Q: The target is a MarR family transcriptional regulator from Streptomyces: MTSAAEEWVPRRNVLWGSFNGLAYVPRLPPTAYALLLHMMTEQDPGGLVAATHDELGAGLAMERGMISRAMQHLVAARLVTVVRRGRFQLHPMIAAFSDPREQQRAIKALPKDMRLDVGDFEDEYERRFQLHLEEKARKAEAKAKGNVTPITKPPRLRRVH

The starting antibody Fv is: VH: QVQLVQSGAEVKKPGSSVKVSCKASGYSLLNSIIHWVRQAPGQGLEWMGEIIVLQGTTDYNQRFKGRVTITADESTSTAYMELSSLRSEDTAVYYCARQNLYYIPALAIWGQGTLVTVSS VL: DIVMTQTPLSLSVTPGQPASISCRSSQSLVDEDGNTYLHWYLQKPGQSPQLLIYEASTRFSGVPDRFSGSGSGTDFTLKISRVEAEDVGVYYCMQTYQVPLTFGQGTKLEIK

This is the structural model for those sequences.
Amino acid sequence: MTSAAEEWVPRRNVLWGSFNGLAYVPRLPPTAYALLLHMMTEQDPGGLVAATHDELGAGLAMERGMISRAMQHLVAARLVTVVRRGRFQLHPMIAAFSDPREQQRAIKALPKDMRLDVGDFEDEYERRFQLHLEEKARKAEAKAKGNVTPITKPPRLRRVH
Amino acid sequence: QVQLVQSGAEVKKPGSSVKVSCKASGYSLLNSIIHWVRQAPGQGLEWMGEIIVLQGTTDYNQRFKGRVTITADESTSTAYMELSSLRSEDTAVYYCARQNLYYIPALAIWGQGTLVTVSS
Amino acid sequence: DIVMTQTPLSLSVTPGQPASISCRSSQSLVDEDGNTYLHWYLQKPGQSPQLLIYEASTRFSGVPDRFSGSGSGTDFTLKISRVEAEDVGVYYCMQTYQVPLTFGQGTKLEIK
């Protein structure tokens, strides 16, 4: 008889789900995998993660900037959706639920093109991440331009501090 | 087509309550956040609160100080908003609106609105 | 609460001409990830609001390309390159950065 090791006990609220959707996680930076796993352990039923970047960073010993960069990869992979600041939603194919039938219903209610197991998910992730980088660069350029341009004939008023 | 169909207009007395329904047609509410927004006559839009249907989690505008209760019944694909202790300034059109949990982070689908008139 | 201020509150435009509507927020609507929580709606006379632009600059499905959105931080603009008769109504900006969600006062667009 092997030595009796103390059994690991789950958290009070046991959640259920099939994690077969993890087969459709693309190749990500290591910090994005770490963030994904952390969010999966912290989720409320149905995949909601109510945390700020600072709170996620504290749990992972990662600074806010590292969390932000990792999060942008998870969003491009459609593994996480931002509901609003501090409120993230895991995709139902990788989320956990109070009842296994809830996961099935949530997945069934998705449009087919929102499922992780359709198309070339690696190519789609790369395409969405590149579009995100382009949009981020455009926003950064517009912000820098606005900060430098004097207010002589603006298309709209700017507040002065 | 995906639609939100709301219950009919109501006339109420001050101090009473009203419960407005919002039924999804052509889809399940499960993957939705249902928002309630009101518009007094000739006025702008005012957010009242929301429910994340999958979790039953609610958030309310504190301006209503606990007078608002938002619920959902996934089995009938219907969300409800109840406003209690009605006042004349609660006369408005009440809208429900849907945000999908997984992609567009905005109120993309709106009900037709329900006029609630509060008068003595 | 995040205060949303629209200018102008009323706009009268000759058909075929451009229109521009400004929206200012009392704090930044851009998060640590660069997401912008600013959306534009049109409420045509007698109708429910309809989504035009989400995340400041992304057109919703079925919205004509004459509508465009721009801006960052606290200052946002909705532009209509050529106003048409069916564009009449009240335009609202809305923030979803934090609860309570709030709207601008509205900008009524009319045809001259």
């Amino acid at each position: 008889m092997t030595s009796a090791a103390e059994e690991w006990v789950p958290r009070r609220n046991v959640l259920w789900g099939s994690f077969n959707g993890l087969a459709y996680v693309p190749r990500l930076p290591p910090t994005a995998y770490a963030l994904l796993l952390h969010m999966m352990t912290e989720q409320d039923p149905g995949g909601l993660v109510a945390a700020t970047h600072d709170e996620l960073g504290a749990g992972l010993a990662m600074e806010r900037g590292m969390i932000s960069r990792a999060m942008q990869h998870l969003v491009a992979a459609r593994l996480v959706t931002v509901v609003r600041r501090g409120r993230f939603q895991l995709h139902p194919m990788i989320a956990a639920f109070s009842d296994p039938r809830e996961q099935q219903r949530a997945i069934k209610a998705l449009p087919k093109d929102m499922r992780l197991d359709v198309g070339d998910f690696e190519d789609e992730y790369e395409r969405r991440f590149q579009l995100h980088l382009e949009e981020k660069a455009r926003k950064a350029e517009a912000k820098a331009k606005g900060n430098v341009t004097p207010i002589t004939k603006p298309p709209r008023l700017r507040r002065v501090h | 087509q995906v639609q939100l169909v709301q219950s009919g207009a109501e006339v109420k007395k001050p101090g009473s309550s009203v419960k407005v329904s919002c039924k999804a047609s052509g889809y399940s509410l499960l993957n939705s956040i249902i928002h309630w927004v009101r518009q007094a006559p000739g006025q702008g839009l005012e957010w009242m609160g929301e429910i994340i249907v999958l979790q039953g989690t609610t958030d309310y505008n504190q301006r209503f100080k606990g007078r608002v209760t938002i619920t959902a019944d996934e089995s009938t694909s219907t969300a409800y908003m109840e406003l209690s202790s009605l006042r004349s300034e609660d006369t408005a059109v009440y809208y429900c609106a849907r945000q999908n949990l997984y992609y567009i982070p905005a109120l993309a689908i709106w009900g037709q609105g329900t006029l609630v008139t509060v008068s003595s | 609460d995040i205060v949303m201020t629209q200018t102008p509150l009323s706009l009268s435009v000759t058909p075929g001409q451009p229109a521009s509507i400004s929206c200012r927020s009392s704090q930044s609507l851009v998060d640590e990830d660069g997401n912008t929580y600013l959306h534009w709606y049109l409420q045509k006379p007698g109708q429910s609001p309809q989504l035009l632009i989400y995340e400041a600059s992304t057109r919703f499905s079925g919205v004509p390309d004459r509508f465009s959105g721009s801006g960052s931080g606290t200052d946002f603009t909705l532009k209509i390159s050529r106003v048409e008769a069916e564009d009449v109504g009240v335009y609202y900006c809305m923030q979803t950065y934090q609860v309570p969600l709030t709207f601008g006062q509205g900008t009524k667009l009319e045809i001259k």

A: All structures and binding outcomes here are computed predictions, not measurements.

Q: Numbering sequentially along each chain, heavy (HC) and light (LC), take HC Q55→N in CDR-H2. True or false: it favors binding over the starting design.

A: True, as predicted, and this design becomes the parent. Glutamine hydrogen-bonds to the backbone of target P45 and rests against L48, whereas the shorter asparagine only grazes target D44, P45 and L48. These reduced contacts don't explain the gain.

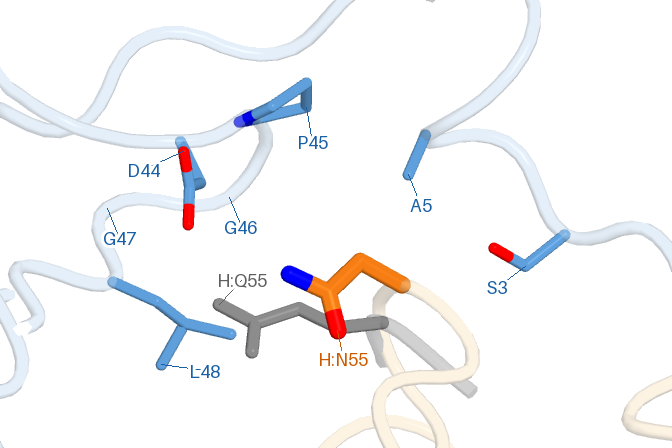
HC Q55→N, with the old side chain gray, the new one orange, and target residues including D44, P45 and L48 blue. Here and below, any dashes link polar atoms that lie close in one sampled model; the text counts only contacts that most of the models share.

Q: Does HC N55→P push affinity up or down?

A: Neither way, in the prediction, so asparagine stays. Proline just brushes target P45, while HC L30 loses its contact with target A106 and HC I52 with target R87. An amide at position 55 seems dispensable.

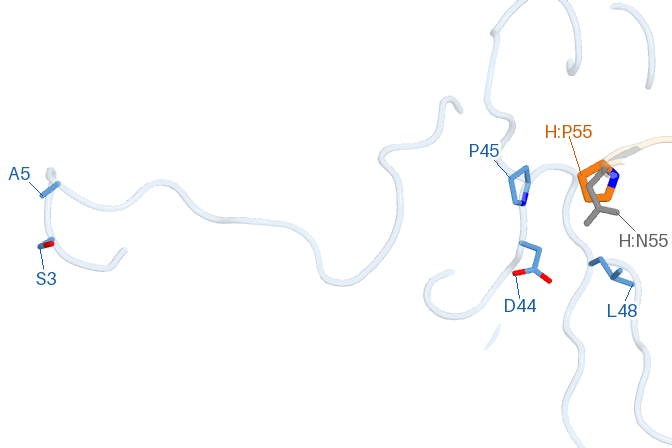
HC N55→P beside target D44, P45 and L48.

Q: Would a design with HC Q99→S and HC L101→K, both in CDR-H3, be preferred over the parent?

A: No, the parent is predicted to bind far better. Serine gives up a faint contact with target V83. Lysine lies against target Q89, as leucine does, and adds a hydrogen bond to it. Burying a charge in place of leucine may be costly, or glutamine may support the loop, but neither substitution is tested alone.

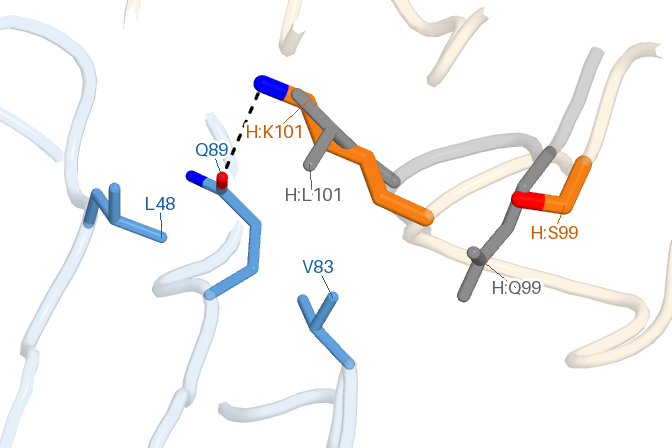
HC Q99→S and L101→K with target L48, V83 and Q89.

Q: True or false: HC Y102→M in CDR-H3 improves on the parent.

A: False; predicted binding is about the same. Tyrosine has a backbone hydrogen bond with target T81 and packs against Q89, P92 and L110. Methionine instead meets target H91, P92 and M114, so one patch of packing may compensate for another. Tyrosine stays.

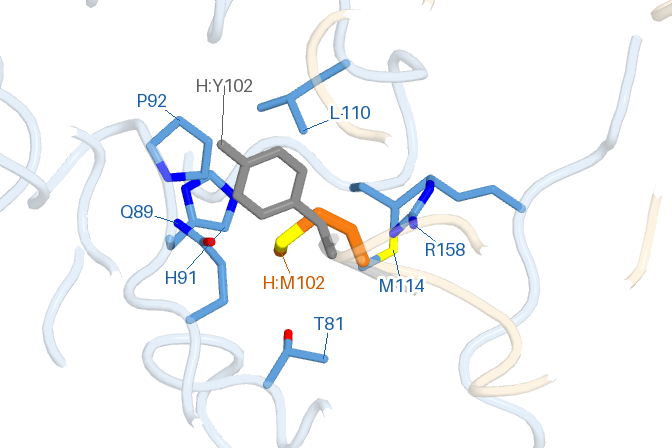
HC Y102→M among target T81, Q89, H91, P92, L110 and M114.

Q: What is your view of HC N31→D in CDR-H1: affinity up or down?

A: Neither, by the modelling. Asparagine hydrogen-bonds to the backbone of target A106. Aspartate, which has no side-chain donor, loses that bond and only skims target A109. The bond appears to contribute little, and the parent stands.

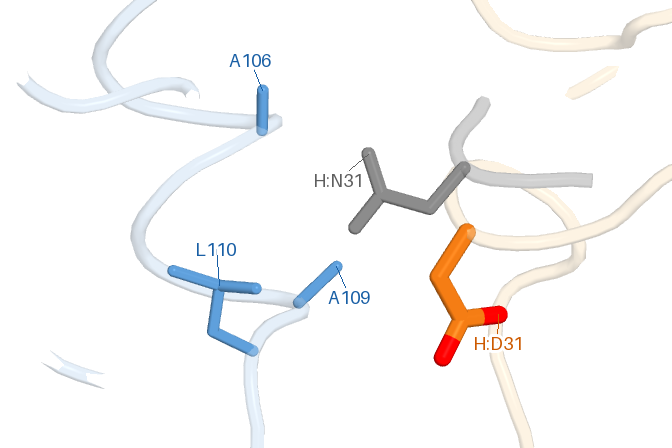
HC N31→D near target A106, A109 and L110.

Q: Would pairing HC N31→D with HC Y103→F in CDR-H3 beat the parent?

A: No, neither design has a predicted edge. Aspartate again loses the bond to target A106. Phenylalanine preserves tyrosine's packing against target P111 and M114 and gains a backbone hydrogen bond with R158. Since the aspartate is neutral alone, the tyrosine hydroxyl looks unnecessary. Neither substitution is kept.

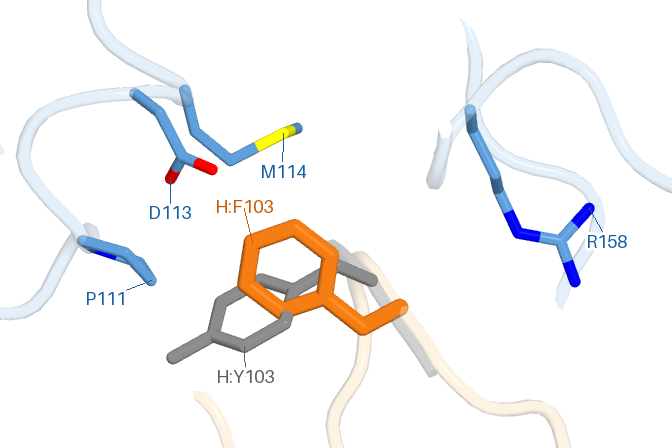
HC Y103→F with target P111, D113, M114 and R158.

Q: True or false: LC Y97→L in CDR-L3 favors binding.

A: False; computed binding is essentially unaffected. Tyrosine packs against target R85 and hydrogen-bonds to it. Leucine also packs there, with a hydrogen bond between the two backbones, so an aromatic ring seems optional. The parent is retained.

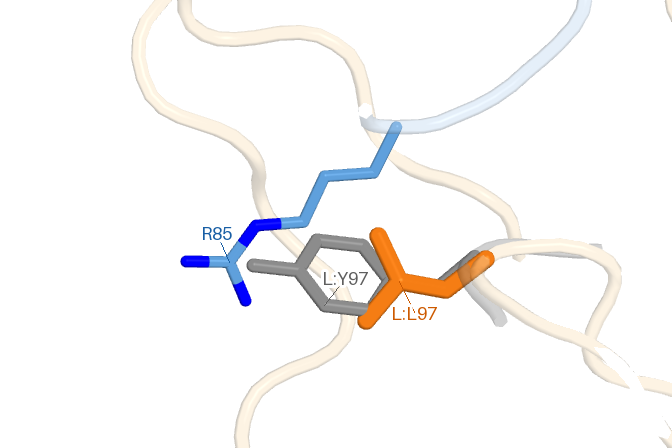
LC Y97→L beside target R85.

Q: Which way does LC G34→D in CDR-L1 move affinity?

A: Neither direction, as modelled. Glycine and aspartate both make only glancing contact with target K139. The added carboxylate forms no salt bridge with that lysine, which may be why it brings nothing. Glycine stays.

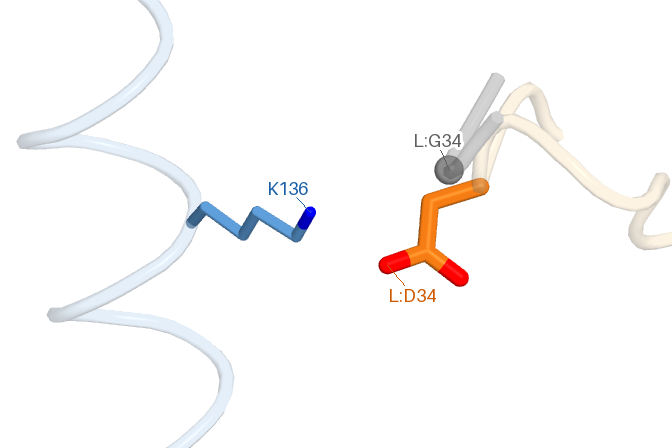
LC G34→D with target K136.

Q: Would HC L30→Q with HC I33→E, both in CDR-H1, engage the target better than the parent?

A: No, the parent is expected to bind better. Glutamine trades leucine's packing against target R105 and A106 for hydrogen bonds to R105 and the E102 backbone, plus packing against E102. Isoleucine hardly reaches target V83, while glutamate forms salt bridges with target R84 and R87.

However, the pose shifts, HC D59 loses its own bridge to target R87, and HC Y102 leaves target L110. The new polar contacts may not repay those losses, though the blame can't be assigned to either substitution.

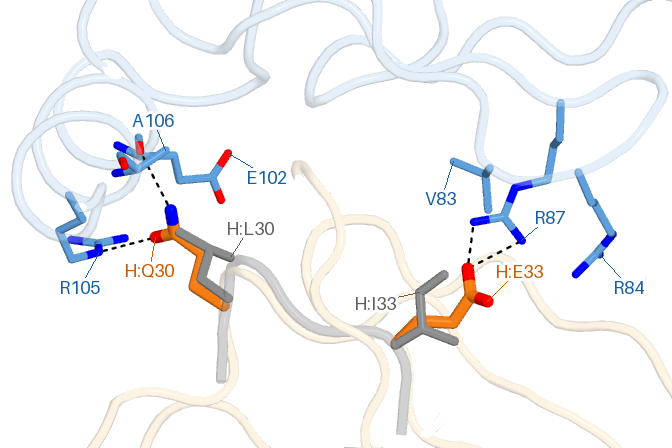
HC L30→Q and I33→E with target V83, R84, R87, E102, R105 and A106.

Q: True or false: HC N31→Y strengthens binding relative to the parent.

A: False; the prediction is about level, so asparagine remains. Tyrosine keeps a hydrogen bond to the target A106 backbone and adds packing against P92, A106, A109 and L110. Elsewhere, LC E55 gains a salt bridge with target R156, but HC E50 loses one with target R87 and HC L30 leaves target R105. The gains and losses plausibly cancel.

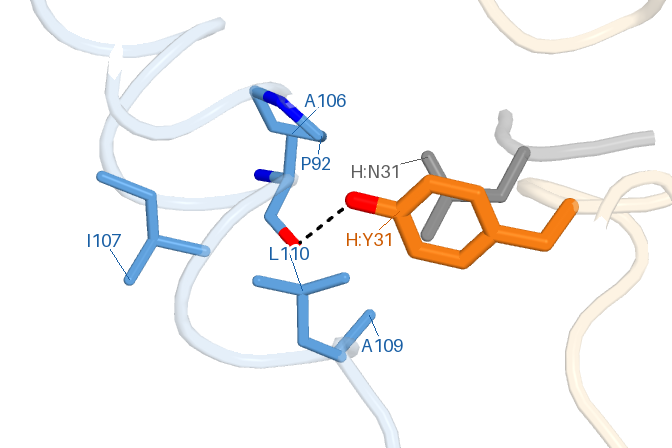
HC N31→Y among target P92, A106, A109 and L110.

Q: Do you expect HC Y103→K to raise or lower affinity?

A: It raises predicted affinity, and this design becomes the parent. Lysine retains tyrosine's packing against target P111 and M114 and adds a salt bridge with D113. Its hydrocarbon stem can stand in for the ring while its charged tip meets the carboxylate. Phenylalanine offers no charge and brings no gain alongside HC N31→D, which fits that reading. The pose also shifts, bringing HC L54 against target A106 and HC N55 against target L48, so the bridge may not act alone.

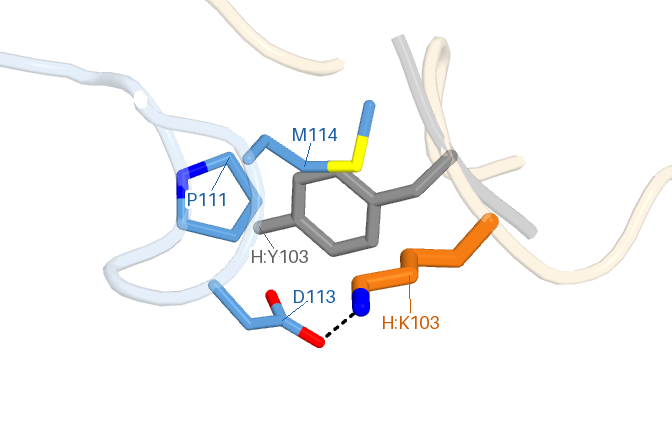
HC Y103→K with target P111, D113 and M114.

Q: Would HC N55→I be preferred over this parent?

A: No, its computed binding is far worse. Both side chains lie against target L48. Elsewhere, HC T57 loses target L48, HC L30 moves from target A109 to A106, and HC Y102 from target M114 to Q89. Proline is tolerated in the earlier parent, so isoleucine's branched shape is a likelier problem than the missing amide, but the contacts don't account for so large a drop.

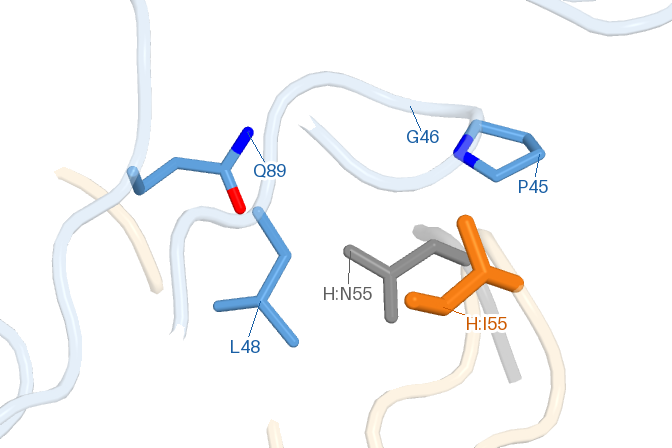
HC N55→I near target P45, G46, L48 and Q89.

Q: True or false: LC L101→G in CDR-L3 helps binding.

A: False; modelled binding hardly changes. Leucine only grazes target R84 and glycine makes no lasting contact, so there is apparently little to lose at the interface. Leucine stays.

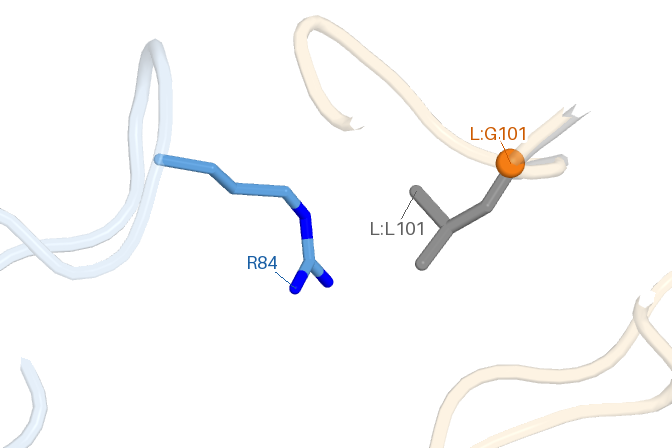
LC L101→G near target R84.

Q: Do HC L54→F in CDR-H2 and LC D33→R in CDR-L1 together send affinity up or down?

A: Far down, in the prediction, so both are dropped. Phenylalanine keeps leucine's contact with target F97 but exchanges A106 for G46. Aspartate hydrogen-bonds to target H53 and S68 and packs against them and M71. Arginine loses both bonds and lies along target M71, Q72 and V75. Neighboring LC E32 also loses its backbone hydrogen bond with target S68 and its salt bridge with R85. Disruption of this network is a plausible cause, although phenylalanine could contribute.

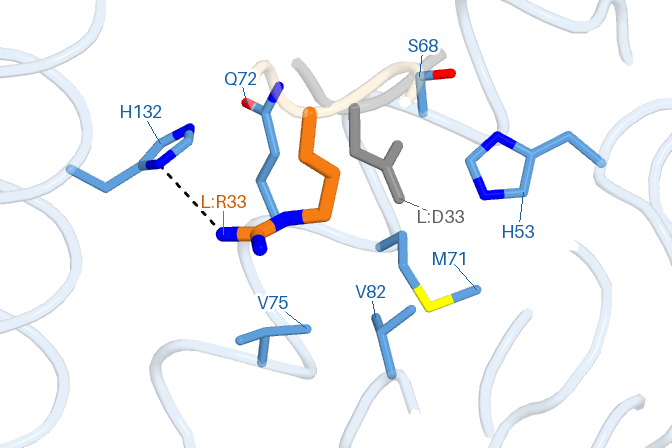
LC D33→R among target H53, S68, M71, Q72 and V75.

Q: Would LC Y97→F be a better choice than the parent?

A: No, they are predicted to bind about equally, and tyrosine stays. Removing the hydroxyl removes the hydrogen bond to target R85, but the packing persists. Tyrosine, leucine and phenylalanine all supply that packing, suggesting that hydrophobic bulk is enough here.

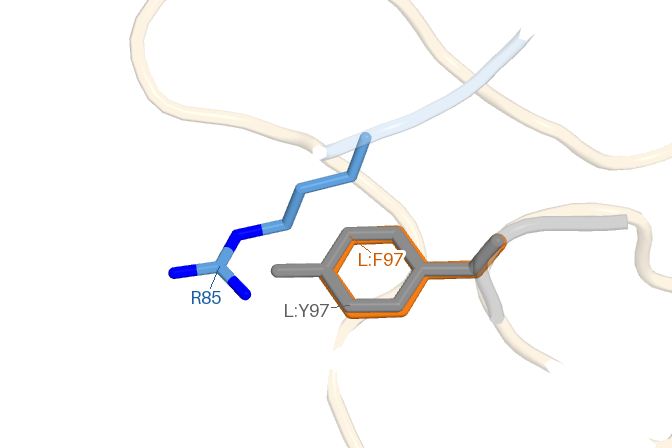
LC Y97→F beside target R85.

Q: True or false: HC P105→R in CDR-H3 with LC D33→Y favors binding over the parent.

A: True; predicted binding improves, and both are kept. Proline has no stable target contact, whereas arginine reaches the backbone of target V82 with a hydrogen bond. Tyrosine gives up aspartate's hydrogen bond to target S68, but keeps one to H53 and extends the packing from H53, S68 and M71 to V82 and F88. A ring with a hydroxyl seems suited to this partly polar, partly hydrophobic patch.

The pose shifts, and salt bridges from HC D59 to target R84 and from LC E32 to target R85 disappear. Neither substitution is isolated, so the gain belongs to the pair.

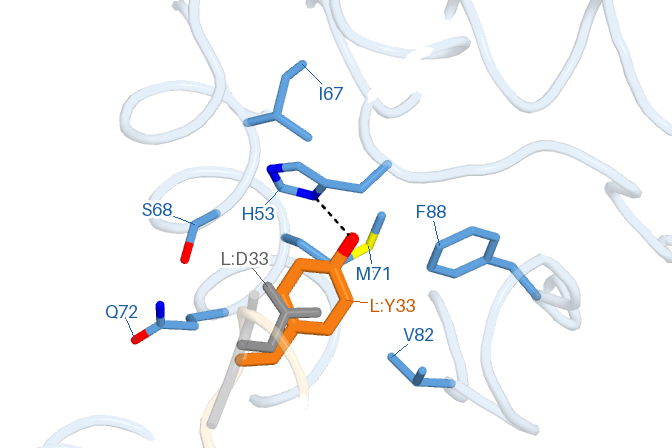
LC D33→Y among target H53, S68, M71, V82 and F88.

Q: Which design is best overall?

A: The one carrying HC Q55→N, HC Y103→K, HC P105→R and LC D33→Y. It is predicted to bind far better than the start, with a confidently modelled interface: VH: QVQLVQSGAEVKKPGSSVKVSCKASGYSLLNSIIHWVRQAPGQGLEWMGEIIVLNGTTDYNQRFKGRVTITADESTSTAYMELSSLRSEDTAVYYCARQNLYKIRALAIWGQGTLVTVSS VL: DIVMTQTPLSLSVTPGQPASISCRSSQSLVDEYGNTYLHWYLQKPGQSPQLLIYEASTRFSGVPDRFSGSGSGTDFTLKISRVEAEDVGVYYCMQTYQVPLTFGQGTKLEIK

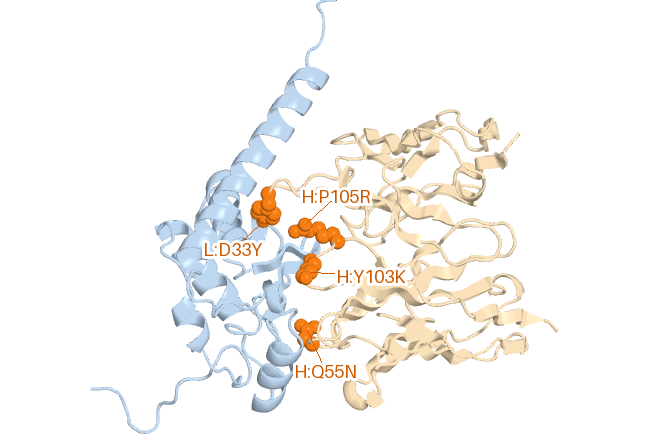
The whole final complex, with the target pale blue, the binder pale orange, and side chains that differ from the start as orange spheres.

Q: What does this target want from a binder?

A: The predictions favor hydrophobic packing bordered by complementary charges. HC L30, L54, L101 and Y102 cover the target surface around Q89, P92, F97 and R105 to M114. Acidic HC E50, HC D59, HC E74 and LC E32 pair with target R84, R87, R105 and R64, respectively.

They also favor lysine at HC 103, spanning target P111 and D113, and asparagine at HC 55 beside target L48. Arginine at HC 105, reaching the target V82 backbone, is favored together with tyrosine at LC 33, against target H53, M71 and F88. LC 97 accepts several bulky side chains against target R85, and HC 31 tolerates quite different ones.

The predictions argue against isoleucine at HC 55 and against three pairs: HC Q99→S with L101→K, HC L30→Q with I33→E, and HC L54→F with LC D33→R. Extra hydrogen bonds or salt bridges don't guarantee better predicted binding, especially when they displace existing contacts.